Interviewer: The surface this nanobody covers, on a glycosyltransferase from Enterobacteriaceae, runs from helices through a loop and onto a strand.

The target sequence is: MKVSIITVTYNSEKTLRDTLESIELQTYKDIEYIIIDGGSTDNTLKLINEVSTRVTKCLSESDNGIYDALNKGINLSTGDIIGFVHSDDLLARPDIIETIVSRFHETKADVVYGDLVLIINNNN

The starting nanobody is: QLQLVESGGGLVQAGGSMRLSCAASRNSNIIWMGWHRQAPGKQRELVAKISNYRPEYADSVKGRFTISRDNTKNTVYLQMNSLKVEDTAVYYCAALVINDFENYWGQGTQVTVSS

Structure prediction before any mutation:
Amino acid sequence: MKVSIITVTYNSEKTLRDTLESIELQTYKDIEYIIIDGGSTDNTLKLINEVSTRVTKCLSESDNGIYDALNKGINLSTGDIIGFVHSDDLLARPDIIETIVSRFHETKADVVYGDLVLIINNNN
Amino acid sequence: QLQLVESGGGLVQAGGSMRLSCAASRNSNIIWMGWHRQAPGKQRELVAKISNYRPEYADSVKGRFTISRDNTKNTVYLQMNSLKVEDTAVYYCAALVINDFENYWGQGTQVTVSS
Repeated sequence: MKVSIITVTYNSEKTLRDTLESIELQTYKDIEYIIIDGGSTDNTLKLINEVSTRVTKCLSESDNGIYDALNKGINLSTGDIIGFVHSDDLLARPDIIETIVSRFHETKADVVYGDLVLIINNNN
Repeated sequence: QLQLVESGGGLVQAGGSMRLSCAASRNSNIIWMGWHRQAPGKQRELVAKISNYRPEYADSVKGRFTISRDNTKNTVYLQMNSLKVEDTAVYYCAALVINDFENYWGQGTQVTVSS
């Protein structure tokens, strides 16, 4: 089961390292990590290059606010499940994604949420 | 646009060492570089990736292979130690670039480990 994780960022040099590292540390392997940068002028893009090996798609261009950036991330996603981790937030444990995927299998739910909202992407 | 050129492959005895190199045609906007490999009849698999300084390794090569990156030469290296026959494959250089949504791939270099 592929999980698409979307991080939207803009001038987030002070917080983004922790966000990126929390994704790098996940035990779940089948992650499509999508970063949508709104044209940052600080060290945000350098942090992505410094930290992230899990990123699979990175778009950097000006946008019309957070909803525009979220839509770009959703449109690029190909995962069975879509989730969002903001550039000033993080996944608190290495097993978060693995645990959430297990709950989707157990409950047959279309939506699972907690500290992170994940939605099954079945083209509905 | 971006071209990746591998070098350093060849024939080596089991237990031996080999170093692969991959040069990128430009430096700008590369997020990570890395190596994948494909043995005959198998799917291409990740070997190692490196951002600016943070490496990631496949479990099968941890402790034996080391990836490094020289950003001044746009070059990534794979030092392969304690080689096993099962490491025999075509090794492909890969890179992710900002705003490009598909990986760039080199032509591949053959590594053959004989017993």

How should we read the comparisons?

Designer: All structures and binding effects here are computed; none are measured. Each variant is compared with the template, the best design so far. Substitutions are always in the binder, and numbering runs sequentially along each chain, without an antibody scheme.

Interviewer: In CDR1, Ile31 rests against target Val55 and Cys58. Say we change isoleucine 31 to leucine. Gain, loss, or no real change?

Designer: A predicted gain, and this becomes the template. Leu31 touches target Ile48, Asn49 and Cys58, and its backbone hydrogen-bonds to Asn49. Branching farther from the backbone probably helps it reach the helix.

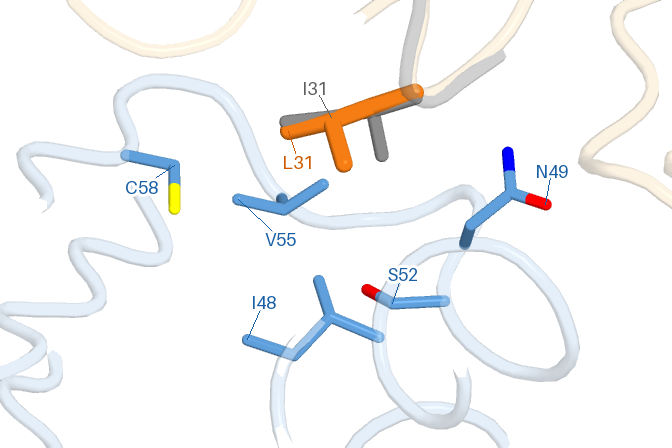
Isoleucine 31 to leucine, with the old side chain gray, the new one orange, and target Ile48, Asn49, Val55 and Cys58 blue. Throughout, dashed lines are the polar contacts of just the one model drawn; only those that persist from model to model count as bonds in the text.

Interviewer: In CDR3, Asn99 pairs backbones with target Cys58, touches Leu59 and hydrogen-bonds to the Ser60 backbone. True or false: asparagine 99 to serine would outperform the template.

Designer: False, it is predicted to underperform badly, with no reliable placement on the target. Serine may be too short to reach along the strand as asparagine does.

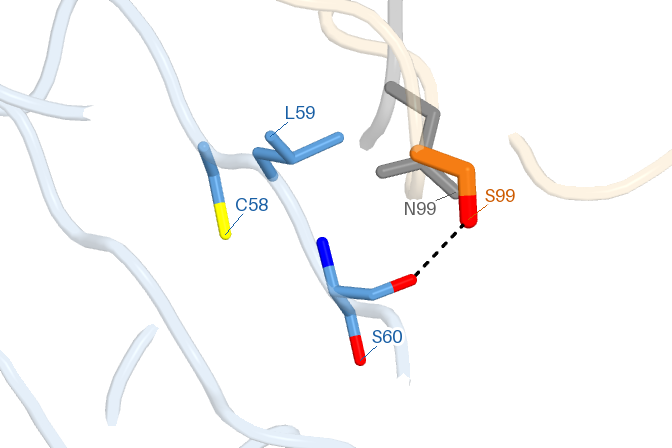
Asparagine 99 to serine, beside target Cys58, Leu59 and Ser60.

Interviewer: In CDR2, Asn52 lies against target Asn49 and pairs with its backbone, while Phe101 in CDR3 touches target Leu59 and Leu76. Rate asparagine 52 to arginine plus phenylalanine 101 to leucine: positive, negative or null?

Designer: Positive for predicted affinity, so both carry forward. Arg52 keeps the Asn49 contacts and lies against target Glu50, while Leu101 retains Leu76. A positive charge near that glutamate may help, but the substitutions' effects cannot be separated.

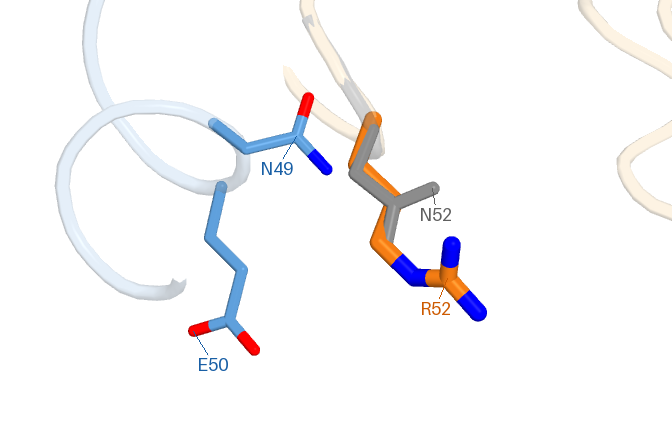
Asparagine 52 to arginine, beside target Asn49 and Glu50.

Interviewer: Leu31 now sits among target Ile48, Asn49, Val55 and Cys58, and binder Ser51 hydrogen-bonds to the target's Glu50 backbone. Should leucine 31 to asparagine with serine 51 to valine count as a gain-of-binding variant?

Designer: No, it loses heavily in the prediction, and no dependable complex emerges. Asparagine probably suits the greasy patch poorly, and valine lacks serine's hydroxyl. Either could be responsible.

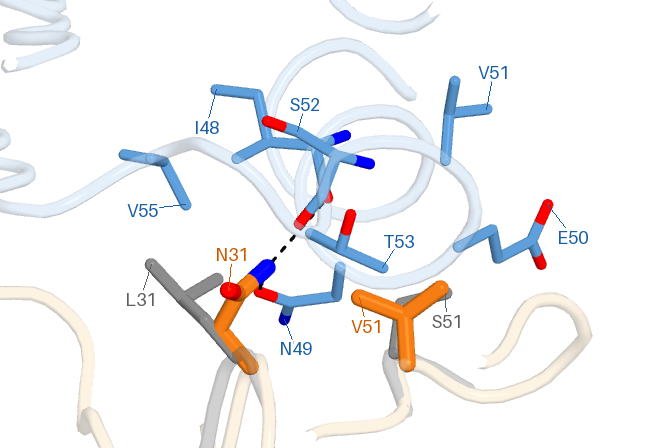
Serine 51 to valine and leucine 31 to asparagine, near target Ile48, Asn49, Glu50 and Val55.

Interviewer: Binder Arg54 forms a salt bridge with target Glu21, leans on Glu24 and hydrogen-bonds to the Val51 backbone. Does arginine 54 to glycine tend to improve or spoil binding?

Designer: It is expected to spoil it severely, leaving the binder's position uncertain. Removing the side chain likely takes away an anchor on this acidic helix, and glycine may also loosen the loop.

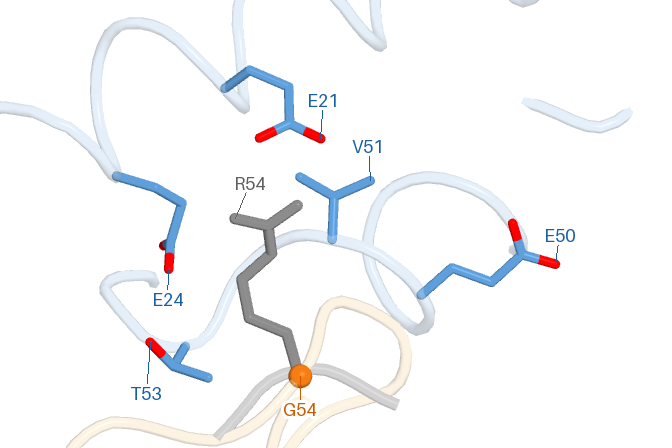
Arginine 54 to glycine, laid onto the template's pose beside target Glu21, Glu24 and Val51.

Interviewer: Around that arginine, Tyr53 touches target Glu50, and Glu56 sits near the like-charged target Glu24. Binder Leu96 covers target Val55 and Thr56. How would tyrosine 53 to phenylalanine, arginine 54 to lysine, glutamate 56 to serine and leucine 96 to valine change the interaction?

Designer: They would greatly weaken it, as modelled. Phe53 keeps Glu50, Lys54 and Ser56 touch target Thr53, and Val96 only grazes Thr56. Losing the arginine's contacts and the leucine's packing may outweigh a new salt bridge from binder Asp59 to target Lys29.

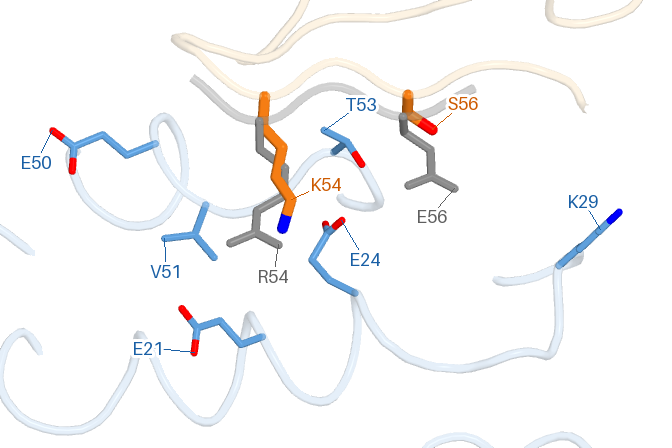
Arginine 54 to lysine and glutamate 56 to serine, near target Glu21, Glu24, Lys29 and Thr53.

Interviewer: Trp32 rests on target Thr53 and hydrogen-bonds to the Val55 backbone, while Ile98 touches target Cys58. Say we combine tryptophan 32 to tyrosine, arginine 54 to asparagine, glutamate 56 to serine and isoleucine 98 to alanine. Gain, loss, or no real change?

Designer: A large predicted loss, without a trustworthy binding arrangement. Each side chain shrinks, so several supports probably disappear together.

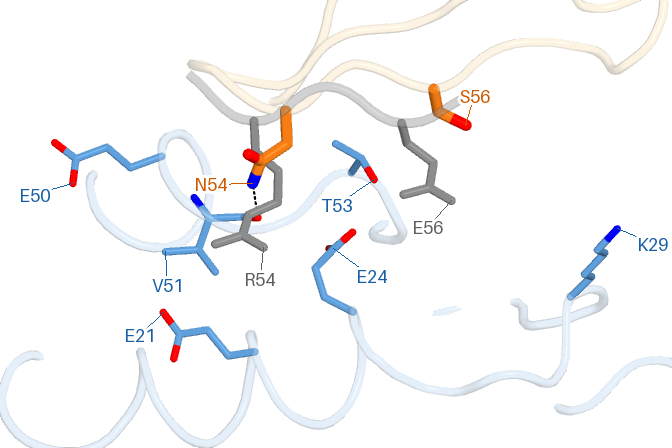
Arginine 54 to asparagine and glutamate 56 to serine, near target Glu21, Glu24 and Thr53.

Interviewer: Arg52 lies against target Asn49 and Glu50. True or false: arginine 52 to asparagine, arginine 54 to lysine, glutamate 56 to isoleucine and isoleucine 98 to arginine would together beat the template.

Designer: False, the variant is predicted to bind less well. Asn52 keeps the backbone pairing, Lys54 bridges to target Glu24, Ile56 touches Thr53, and Arg98 reaches Leu45, Cys58 and Ser60. However, the Glu21 bridge goes, and binder Leu31 loses Ile48 and Asn49, which may cost more than the new contacts return.

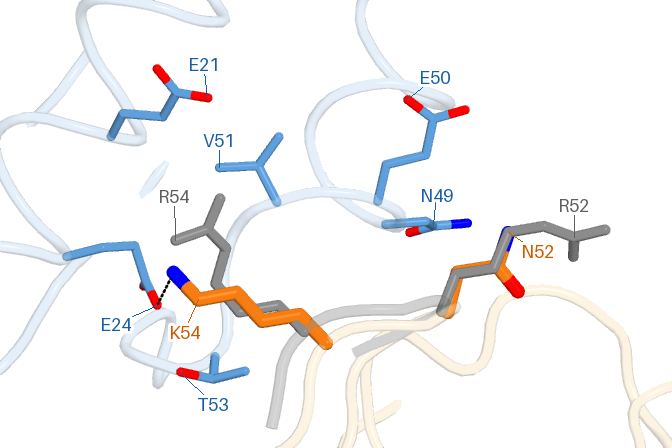
Arginine 54 to lysine and arginine 52 to asparagine, near target Glu21, Glu24, Asn49 and Glu50.

Interviewer: Binder Lys49 lies against target Thr53 and hydrogen-bonds to its backbone. Rate lysine 49 to histidine with arginine 54 to glutamine: positive, negative or null?

Designer: Strongly negative, by the prediction. His49 merely brushes Thr53, and Gln54 hardly reaches target Glu50, Val51 and Thr53. Shorter, largely uncharged side chains seem poor replacements beside this acidic surface.

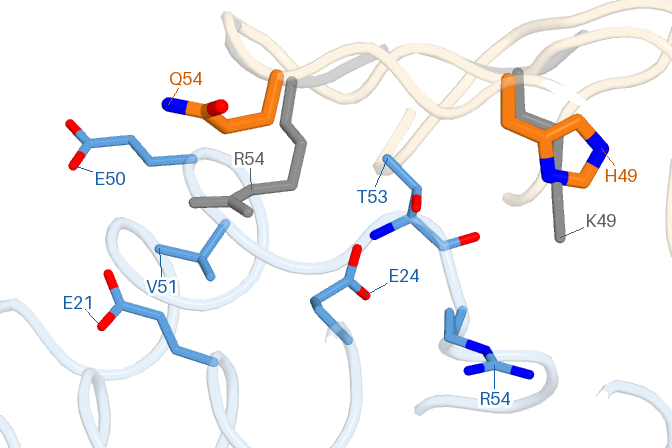
Arginine 54 to glutamine and lysine 49 to histidine, near target Glu21, Glu24, Glu50, Val51 and Thr53.

Interviewer: Asp100 in CDR3 makes no lasting contact with the target. Should aspartate 100 to glutamate be considered a gain-of-binding variant?

Designer: No, predicted binding is about the same, and the template stays. Glu100 finds no stable partner either, which is probably why the extra length matters little.

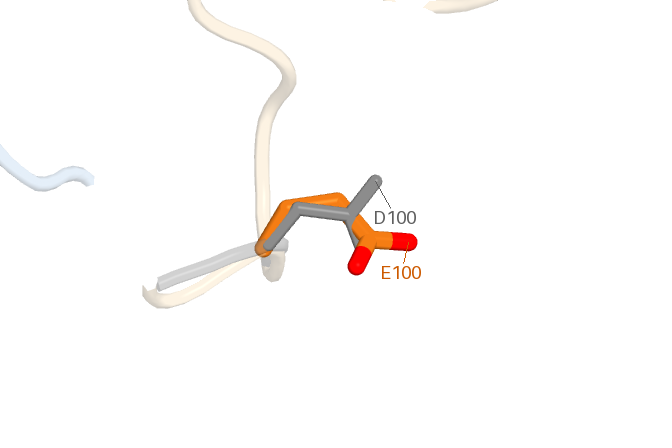
Aspartate 100 to glutamate, with no target residue close enough to draw.

Interviewer: Leu101 touches target Leu76, and Leu31 still occupies its patch around target Val55. Do leucine 31 to serine, arginine 52 to asparagine, arginine 54 to lysine and leucine 101 to isoleucine together improve or spoil binding?

Designer: They spoil predicted binding badly. Asn52 keeps the backbone pairing and Ile101 touches target Lys57 and Leu76, but Ser31 and Lys54 only skim the surface. Those weakened contacts are the likeliest cause.

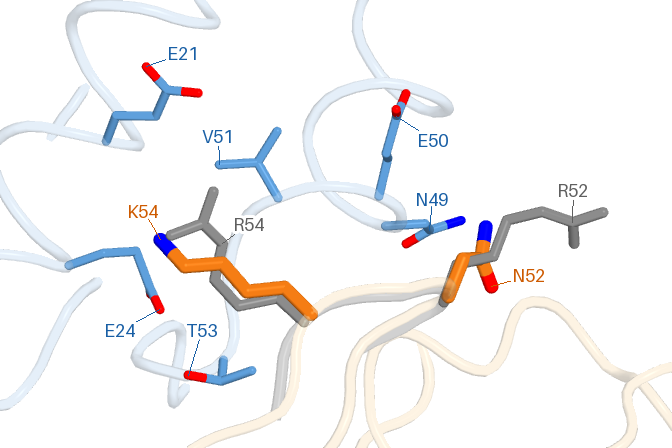
Arginine 54 to lysine and arginine 52 to asparagine, beside target Glu24, Asn49, Glu50 and Thr53.

Interviewer: Tyr53 still touches target Glu50, Glu56 neighbors target Glu24, and Leu96 covers target Val55 and Thr56. How would leucine 31 to isoleucine, tyrosine 53 to lysine, glutamate 56 to asparagine and leucine 96 to asparagine change the interaction?

Designer: They are predicted to strengthen it, and all enter the template. Lys53 forms a salt bridge with Glu50, Asn56 hydrogen-bonds to target Thr53, and Asn96 to the Thr56 backbone. Ile31 touches target Ile48, Val55 and Cys58. Binder Arg54 moves its bridge from Glu21 to Glu24 and settles against Val51, while Arg52 leaves Glu50. Better charge matching and new hydrogen bonds plausibly explain the gain, though no single substitution can claim it.

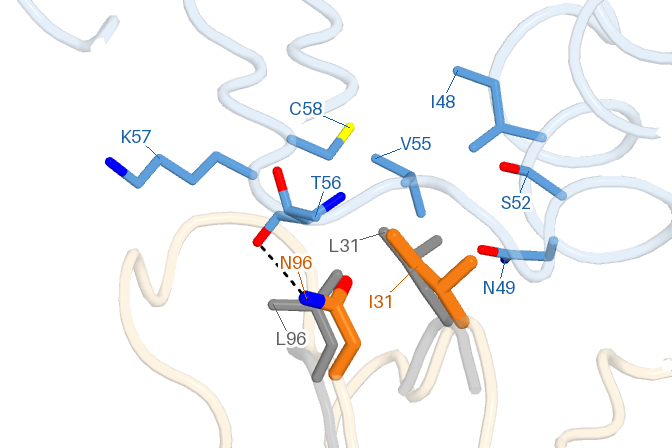
Leucine 31 to isoleucine and leucine 96 to asparagine, near target Ile48, Val55, Thr56 and Cys58.

Interviewer: With those contacts in place, and Arg52 still on target Asn49, say we change arginine 52 to glutamate, lysine 53 to glutamate, asparagine 56 to leucine and asparagine 96 to phenylalanine. Gain, loss, or no real change?

Designer: A large computed loss. Glu53 bridges to target Arg17 and Phe96 spreads from target Val55 to Cys58, but both new glutamates sit near target Glu50, and the asparagines' hydrogen bonds vanish. Repulsion and lost polar contacts probably outweigh the added packing.

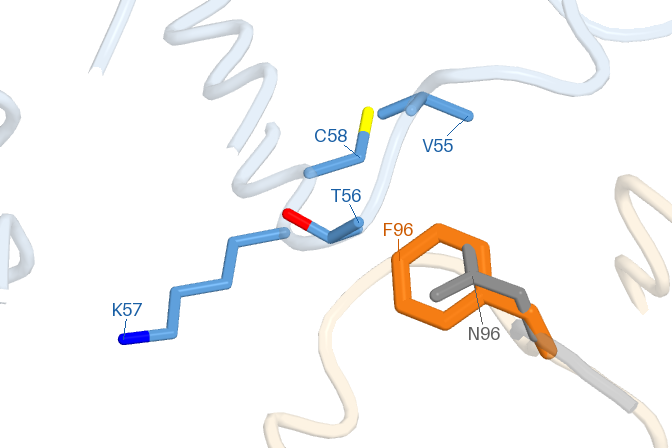
Asparagine 96 to phenylalanine, beside target Val55, Thr56, Lys57 and Cys58.

Interviewer: Ile31 holds the hydrophobic patch, binder Lys49 and Asn56 meet target Thr53, and binder Arg54 pairs with Glu24. True or false: isoleucine 31 to valine, lysine 49 to serine, arginine 54 to serine and asparagine 56 to aspartate would outperform the template.

Designer: False, the variant is expected to fall far behind, and its placement is unresolved. Removing positive charges while adding a negative one likely suits this acidic site poorly.

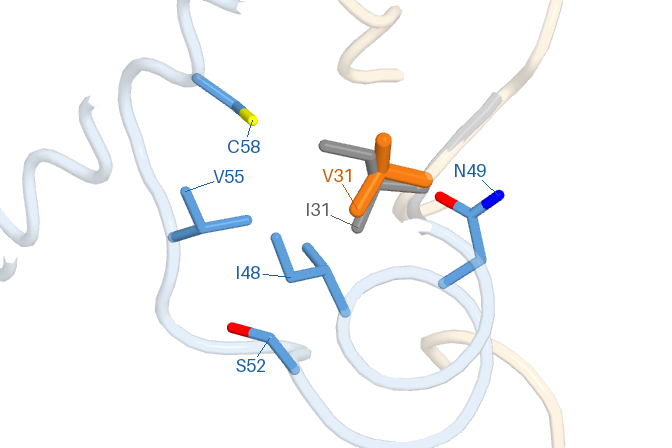
Isoleucine 31 to valine, laid onto the template's pose near target Ile48, Val55 and Cys58.

Interviewer: Binder Ile30 only grazes target Asn49, as Ile50 does target Thr53. Rate isoleucine 30 to asparagine, isoleucine 31 to leucine, isoleucine 50 to valine and asparagine 56 to serine, taken together.

Designer: Very negative for modelled affinity. The binder shifts, none of the new residues keeps a regular contact, and binder Arg54 loses Glu24 and Val51. The contacts do not reveal what triggers the move.

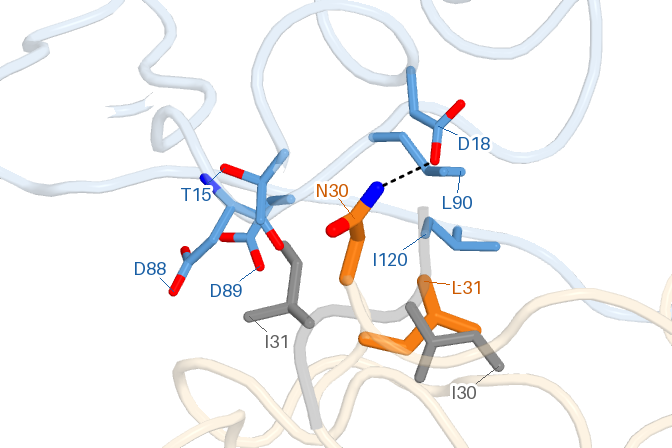
Isoleucine 31 to leucine and isoleucine 30 to asparagine, with the old binder laid onto the new pose near target Thr15, Asp18, Asp88 and Leu90.

Interviewer: Asn96 hydrogen-bonds to the target's Thr56 backbone. Should asparagine 96 to glutamate count as a gain-of-binding variant?

Designer: No, predicted binding drops sharply. Glu96 touches Thr56 without the hydrogen bond, and binder Arg54 loses its Glu24 bridge and Val51 packing. Unlike an amide, a carboxylate cannot donate a hydrogen bond, which may explain the poor fit.

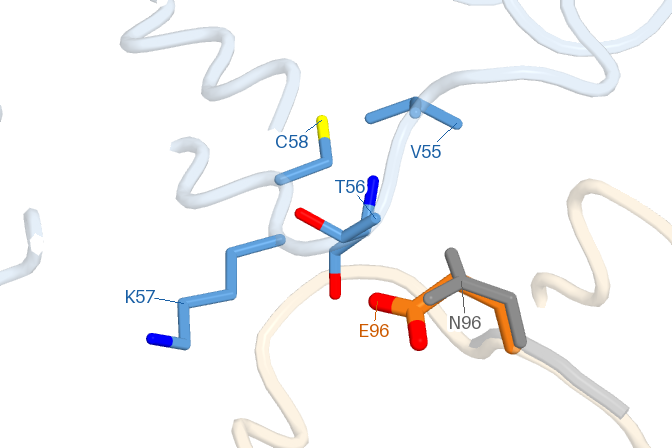
Asparagine 96 to glutamate, beside target Val55, Thr56, Lys57 and Cys58.

Interviewer: Ile31 touches target Ile48, Val55 and Cys58, while binder Arg52, Lys53 and Asn96 engage Asn49, Glu50 and Thr56 respectively. Do isoleucine 31 to threonine, arginine 52 to lysine, lysine 53 to tyrosine and asparagine 96 to glycine improve or spoil binding?

Designer: They are predicted to spoil it greatly, with no convincing bound position. Tyrosine cannot keep the salt bridge, glycine has no side chain and threonine is more polar, so several losses may add up.

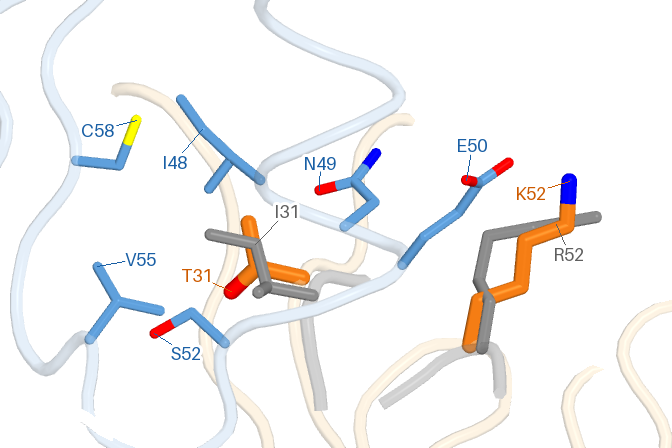
Isoleucine 31 to threonine and arginine 52 to lysine, near target Ile48, Asn49, Glu50 and Val55.

Interviewer: Which design comes out best overall?

Designer: The current template, predicted to bind far better than the start, with a confidently modelled interface. It carries asparagine 52 to arginine, tyrosine 53 to lysine, glutamate 56 to asparagine, leucine 96 to asparagine and phenylalanine 101 to leucine, with position 31 back at isoleucine.

Its sequence is: QLQLVESGGGLVQAGGSMRLSCAASRNSNIIWMGWHRQAPGKQRELVAKISRKRPNYADSVKGRFTISRDNTKNTVYLQMNSLKVEDTAVYYCAANVINDLENYWGQGTQVTVSS

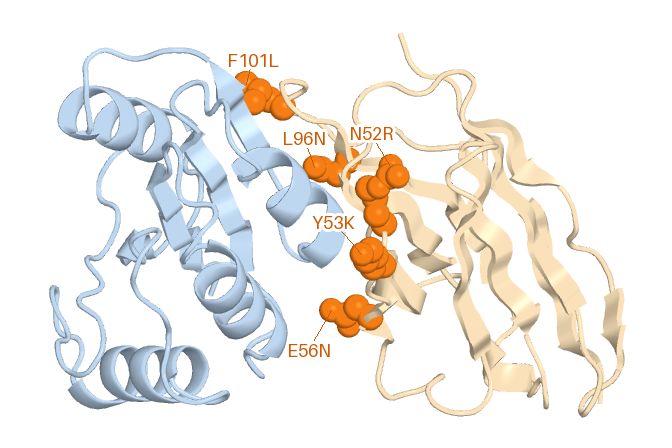
The whole final complex, with the target pale blue, the binder pale orange and side chains that differ from the start as orange spheres.

Interviewer: What does this target want from a binder?

Designer: The predictions favor a positively charged CDR2 facing the acidic helices. Binder Arg54 has the strongest support, since every variant replacing it fares worse, even with lysine. Arg52 and Lys53 near target Glu50 and a neutral Asn56 on target Thr53 are also favored, though only as parts of combinations.

Along the target's loop and strand, they favor Asn96 and Asn99, whose amides hydrogen-bond to the backbone, and isoleucine or leucine at binder position 31 for the hydrophobic patch. Binder Trp32, Lys49 and Ser51 add backbone hydrogen bonds, and Ile98 and Leu101 add packing, but no variant isolates their contributions.

The predictions argue against acidic residues at binder positions 52, 53, 56 and 96, small polar residues at 31, and shorter side chains at 54 or 99.